# Side-chain edits in a minibinder against a TrpR-like protein

The starting design was a 93-residue minibinder directed at the TrpR-like protein YerC/YecD from Alphaproteobacteria. All structures and changes in binding described here were predicted by computation, and none was confirmed by measurement.

Target sequence: MGYEYATNRIRNLCDTLSCIDDAEEVNSFLIDLCTPAELRALSERWQMARLLDSGGLSYRGIRAVTGVSTTTIGRVARFLKDESYQGYRRVLDHLKTHTTGH

Starting design: SNLENLSKEDRDTLYDMKYALKFLIEYLEENESVKEIKEELAEDVKEIVKKGGDLEVVKKMKEGFLILVNGNDREEALKIFKENLKDVKKLLQ

Predicted structure:
């Protein structure tokens, strides 16, 4: 019972986020939705995904520049490269197409 | 097929190992001090050992880490970590 309810809640959140096309509105929503620690953690993971994708820094280099833990870097690398969801990959590829294609 | 037979906890442990070993190897090859490697990675190694201490690949990682931090034998530790990474990758395919 709780599993099915949680799935619907996640879907509703995703639907809501997909309807917002203004970065300032997304920012306001995320501030209200997240604790400051949660929002910081989310932004760190996204930064990690972008840095790992760029290929310009070693793991040690990323650690030195960002101060983010080796655990976080490793977990983001796993999701970027190994896991089936490929959410980071899909967004990164989308951004390259829309930025580069102009 | 090995990935299909692994428990969820073992799979998670093996991925944590994969990336911790990549860090250990990189730090050693870039001539980072044993003190700095310990400060950066000891907690990662400790957590992996706690989660998967029964796995042979985890015992090998622990052995390599102790050789590094207690024995100060960087060359032997590096050799062990590289072989350990190969073993872990094989299990994950």
């Amino acid at each position: 019972m709780g599993y099915e309810y949680a799935t619907n809640r996640i879907r509703n959140l995703c639907d809501t986020l997909s309807c917002i096309d203004d970065a300032e509105e997304v920012n306001s929503f995320l501030i209200d939705l997240c604790t400051p620690a949660e929002l910081r953690a989310l932004s760190e993971r996204w930064q990690m995904a972008r840095l790992l994708d760029s290929g310009g820094l070693s793991y040690r280099g990323i650690r030195a520049v960002t101060g983010v833990s080796t655990t976080t870097i490793g977990r983001v690398a796993r999701f970027l490269k190994d896991e089936s969801y490929q959410g980071y990959r899909r967004v990164l590829d989308h951004l390259k197409t829309h930025t580069t294609g102009h | 097929s090995n990935l299909e037979n692994l428990s969820k906890e073992d799979r998670d442990t093996l991925y944590d190992m994969k990336y911790a070993l990549k860090f250990l190897i990189e730090y050693l090859e870039e001539n980072e001090s044993v003190k700095e490697i310990k400060e950066e990675l000891a907690e990662d190694v400790k957590e992996i050992v706690k989660k998967g201490g029964d796995l042979e690949v985890v015992k090998k990682m622990k052995e390599g880490f102790l050789i590094l931090v207690n024995g100060n034998d960087r060359e032997e530790a590096l050799k062990i970590f590289k072989e350990n990474l190969k073993d872990v990758k094989k299990l994950l395919q």

The binder lay across a largely helical, arginine-rich site. One end of its helix 1 faced target R75, R78, D82 and E83, the middle rested on Y59, T70 and G74, and the other end met R60, as did the following loop. Helix 2 reached target R63, T70 and T71.

Each mutant was made from, and compared with, the best design so far, called the baseline. Edited residues always belong to the binder.

## E26L

E26L was expected to be a much weaker binder than the starting design. In helix 1, E26 had rested against target S58 and Y59 and hydrogen-bonded to the backbone of Y59 and R60. The mutant could not be placed reliably on the target, probably because a leucine side chain cannot accept those bonds.

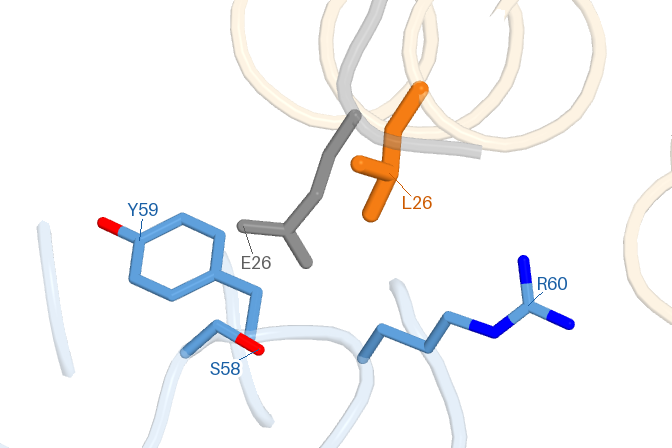
E26L beside target S58, Y59 and R60, with the old side chain gray, the new one orange and target residues blue. Dashes in these pictures mark polar contacts in a single prediction; the discussion ignores those that don't recur across predictions.

## D16Y, F23T, E32H and D44Q

This combination gave a weaker expected binder. It removed the salt bridges from D16 to target R75 and from E32 to R60, shrank F23 where it lay on Y59, T70 and I73, and lengthened D44, which had hydrogen-bonded to T70 and T71. No dependable complex emerged, and no single edit could be blamed.

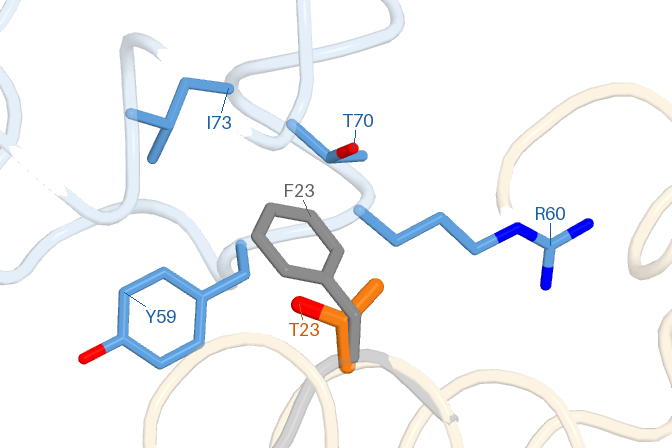
F23T, overlaid on the earlier design's pose, with target Y59, R60, T70 and I73.

## R11K, F23E, Y27L and D44E

The mutant was expected to bind much more weakly. R11 had paired with target E83, and Y27 had leaned on R60. Although R11K and D44E conserved charge, F23E put a carboxylate on a largely nonpolar patch, a possible cost. The binder's position was too uncertain to tell.

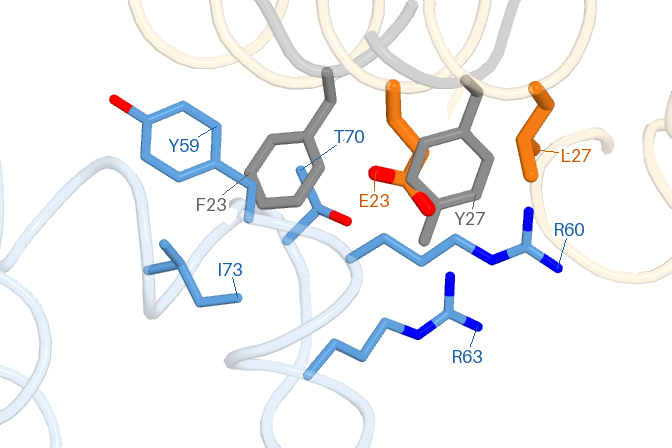
F23E and Y27L with target Y59, R60, R63, T70 and I73.

## D12S and Y19D

A much weaker binder was expected from this pair in helix 1. D12 had formed salt bridges with target R75 and R78, while Y19 had covered Y59, G74, A77 and R78 and hydrogen-bonded to D82. Serine lacks the charge, and aspartate would replace a broad ring with an acid near D82. Either could explain why no reliable pose remained.

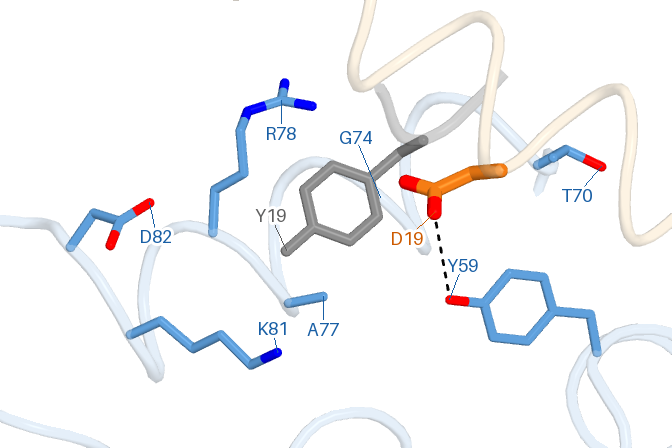
Y19D among target residues including G74, A77, R78 and D82.

## Y19S, F23L, E32Q and K51R

These edits were also expected to weaken binding greatly, and left the complex poorly defined. Both central aromatic rings were removed, E32 lost the charge that paired with target R60, and position 51 stayed positive beside R75. Reduced packing was a plausible cause, though not an isolated one.

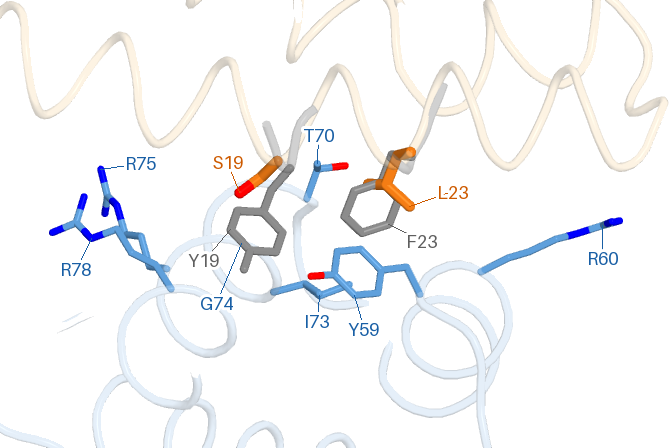
Y19S and F23L with target residues including Y59, T70, G74 and R78.

## K18N, Y19N, K22I and F23V

Here the expectation was a far weaker binder. K18N removed the charge that paired with target D82, Y19N and F23V shrank the central side chains, and K22I put a branched hydrocarbon beside Y59. Without a trustworthy pose, their effects could not be separated.

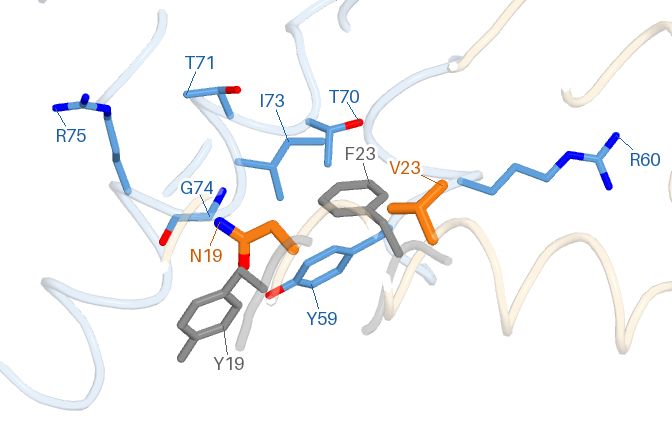
Y19N and F23V with target residues including Y59, T70, I73 and G74.

## E32A

E32A was expected to be a much stronger binder and became the baseline. Alanine in the loop still touched target R60 but gave up the salt bridge. Elsewhere, binder E36 formed a salt bridge with R60, E30 gained a hydrogen bond to S58, and E40 gained a backbone hydrogen bond with T70. Trimming one acid from a crowded cluster may have let its neighbors settle into better positions.

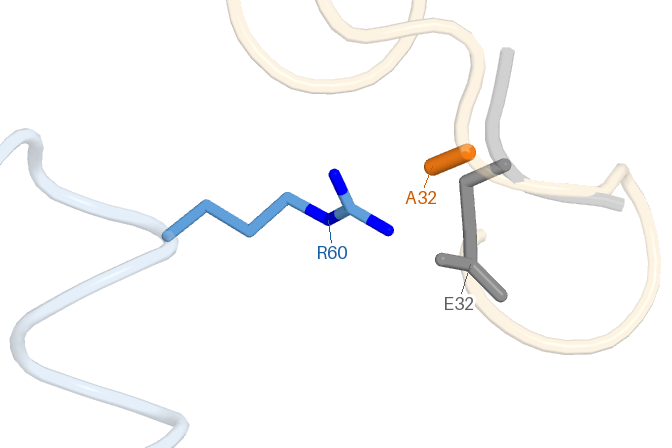
E32A beside target R60.

## D16N and E30R

Relative to the new baseline, this mutant was expected to be a much weaker binder. D16 had paired with target R75, and E30 with R60. Neutralizing one acid and reversing the other's charge probably suited these arginines poorly, and no convincing complex was found.

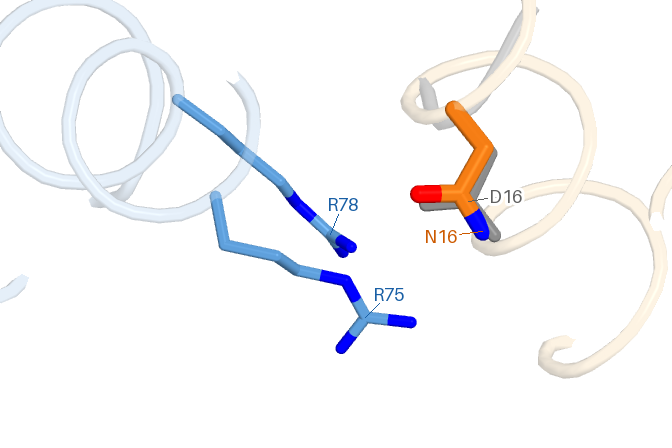
D16N, overlaid on the earlier design's pose, with target R75 and R78.

## Y19F

Y19F yielded a far weaker expected binder. The ring still lay on target Y59, G74 and A77, but it lost the hydrogen bond to D82 and its packing against R78 and D82. More distant contacts, from A32 to R60 and from E40 to T70, also disappeared. Since only a hydroxyl had been removed, that group appeared to anchor the ring and help seat the whole binder.

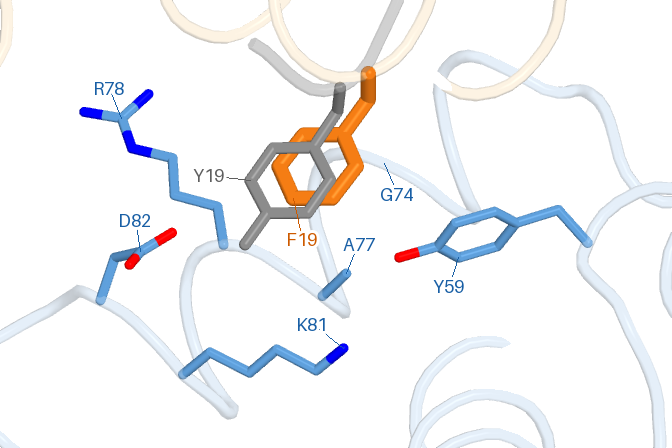
Y19F with target Y59, G74, A77, R78, K81 and D82.

## F23Q and E40D

Together, these edits made a stronger expected binder, and both were carried forward. Q23 kept the packing on target Y59 and T70, let go of I73, and added a hydrogen bond to the T70 backbone, which phenylalanine's side chain cannot make. In helix 2, D40 retained the contacts of E40 and formed a salt bridge with R63.

Binder D44 also came to rest on T71, while K22 drew back from Y59 and E30 lost its backbone hydrogen bond with R60. The new polar contacts may have outweighed these losses, but neither edit was tested alone.

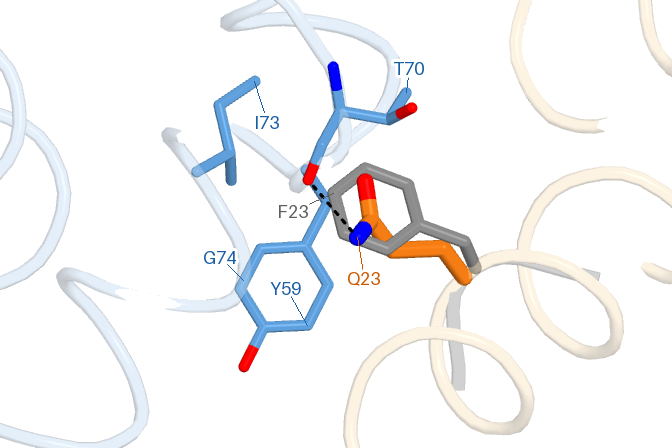
F23Q with target Y59, T70, I73 and G74.

## R11H, D16N, Y19Q and E36D

Much weaker binding was expected for this mutant, whose placement was uncertain. The edits altered the partners of target E83, R75 and R60 and removed the tyrosine bonded to D82. Given the Y19F result, losing that tyrosine may have been enough.

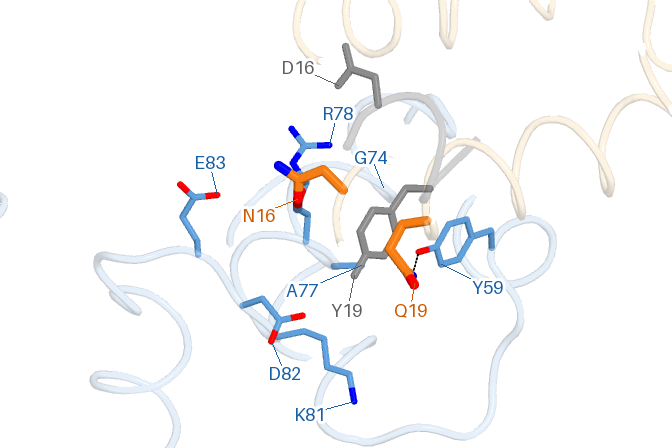
Y19Q and D16N with target residues including G74, A77, R78 and D82.

## Y27E and D40Y

This pair was expected to produce a much weaker binder and gave no reliable pose. Y27E offered target R60 another acid in place of a ring to lean on, possibly crowding the negative charges again. D40Y put a bulky, neutral side chain where aspartate had paired with R63.

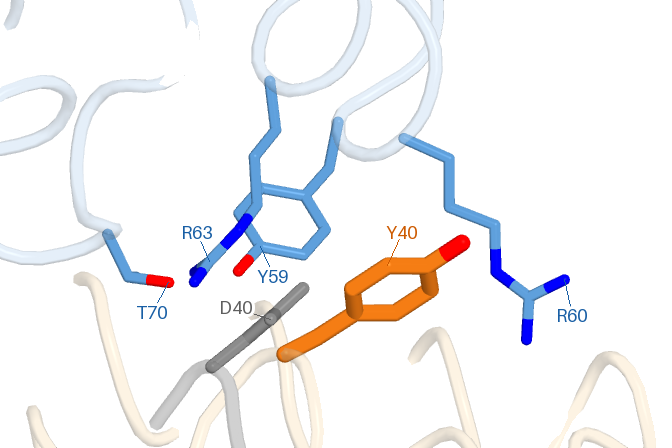
D40Y with target Y59, R60, R63 and T70.

## D12W and Y27T

Again, a far weaker binder was expected. Tryptophan could not replace the salt bridge from D12 to target R78, and threonine offered R60 less surface than Y27 had. The complex was too poorly defined to show which mattered more.

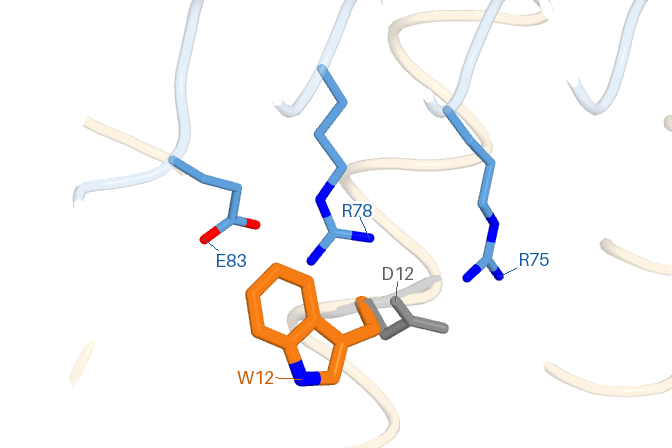
D12W, overlaid on the earlier design's pose, with target R75, R78 and E83.

## Y15F, M17V, K22I and D44S

The resulting mutant was expected to be a stronger binder and became the baseline. F15 lay on target R78 and D82 as tyrosine had, suggesting that this hydroxyl was dispensable. Position 17 made no consistent target contact before or after. I22 packed against Y59, which K22 had only grazed.

S44 kept the hydrogen bonds to T70 and T71 and added one to the T71 backbone, and binder E47 gained a hydrogen bond to T71. Closer packing and a compact polar side chain may both have helped, although no edit could be credited individually.

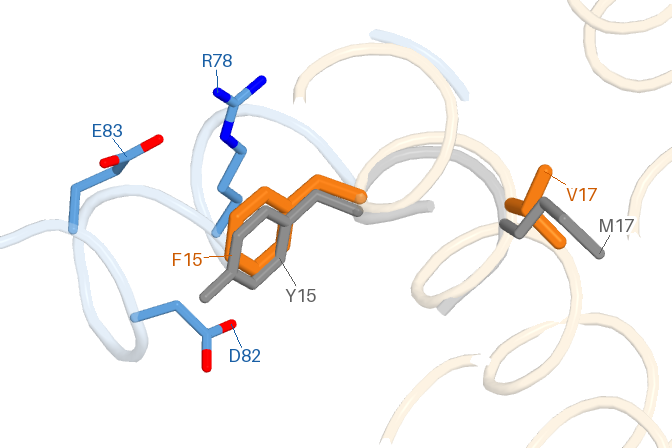
Y15F and M17V with target R78, D82 and E83.

## F15N and S44R

These edits led to a weaker expected binder. N15 still touched target R78 but no longer D82. R44 lay against T70 and T71 and bonded to the T70 backbone, but lost the hydrogen bonds to T71. The salt bridges from binder R11 to E83 and from D16 to R75 also vanished, suggesting that the smaller residue at 15, the larger one at 44, or both had shifted helix 1.

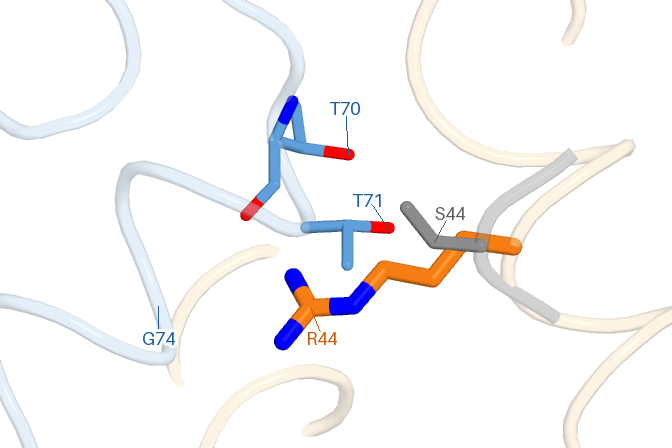
S44R with target T70, T71 and G74.

## K18N, Y19H, E36R and S44H

This mutant was expected to be a much weaker binder. It replaced K18 and Y19, both bonded to target D82, turned the acid facing R60 into a like charge, and put a ring beside T70 and T71. Any of these might account for the lack of a dependable pose.

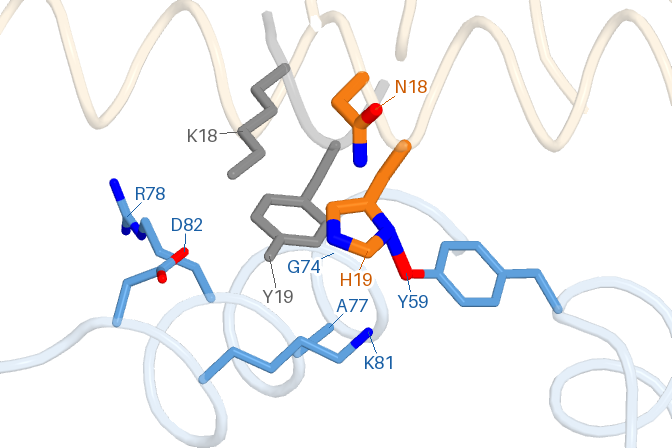
Y19H and K18N with target residues including A77, R78, K81 and D82.

## The final design

The best design overall carried Y15F, M17V, K22I, F23Q, E32A, E40D and D44S. It was expected to be a much stronger binder than the starting design, and its interface was predicted with confidence.

Final design: SNLENLSKEDRDTLFDVKYALIQLIEYLEENASVKEIKEDLAESVKEIVKKGGDLEVVKKMKEGFLILVNGNDREEALKIFKENLKDVKKLLQ

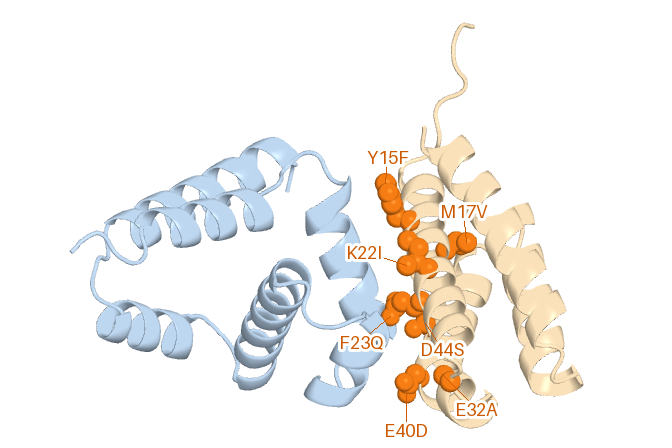
The final complex, with the target pale blue, the binder pale orange and side chains that differ from the start as orange spheres.

## What the predictions favored

Single edits gave the clearest guidance. The predictions favored tyrosine at binder position 19, covering target G74, A77 and R78 and bonding to D82. They also favored glutamate at 26, bonding to the backbone of Y59 and R60, and alanine at 32, leaving R60 to pair with E30 and E36.

Combined edits gave more tentative support to acids at binder positions 12, 16 and 40, facing target R78, R75 and R63, and to bases at 11 and 18, facing E83 and D82. The favored design also had aromatic rings at 15 and 27 against arginines, isoleucine at 22 against Y59, and glutamine at 23 and serine at 44 bonding around T70 and T71.

The changes to avoid, by these predictions, were replacing Y19, even with phenylalanine, and making position 26 nonpolar. Bulky residues at 44 and positive charges facing R60 appeared only in mutants expected to bind more weakly, though always alongside other edits.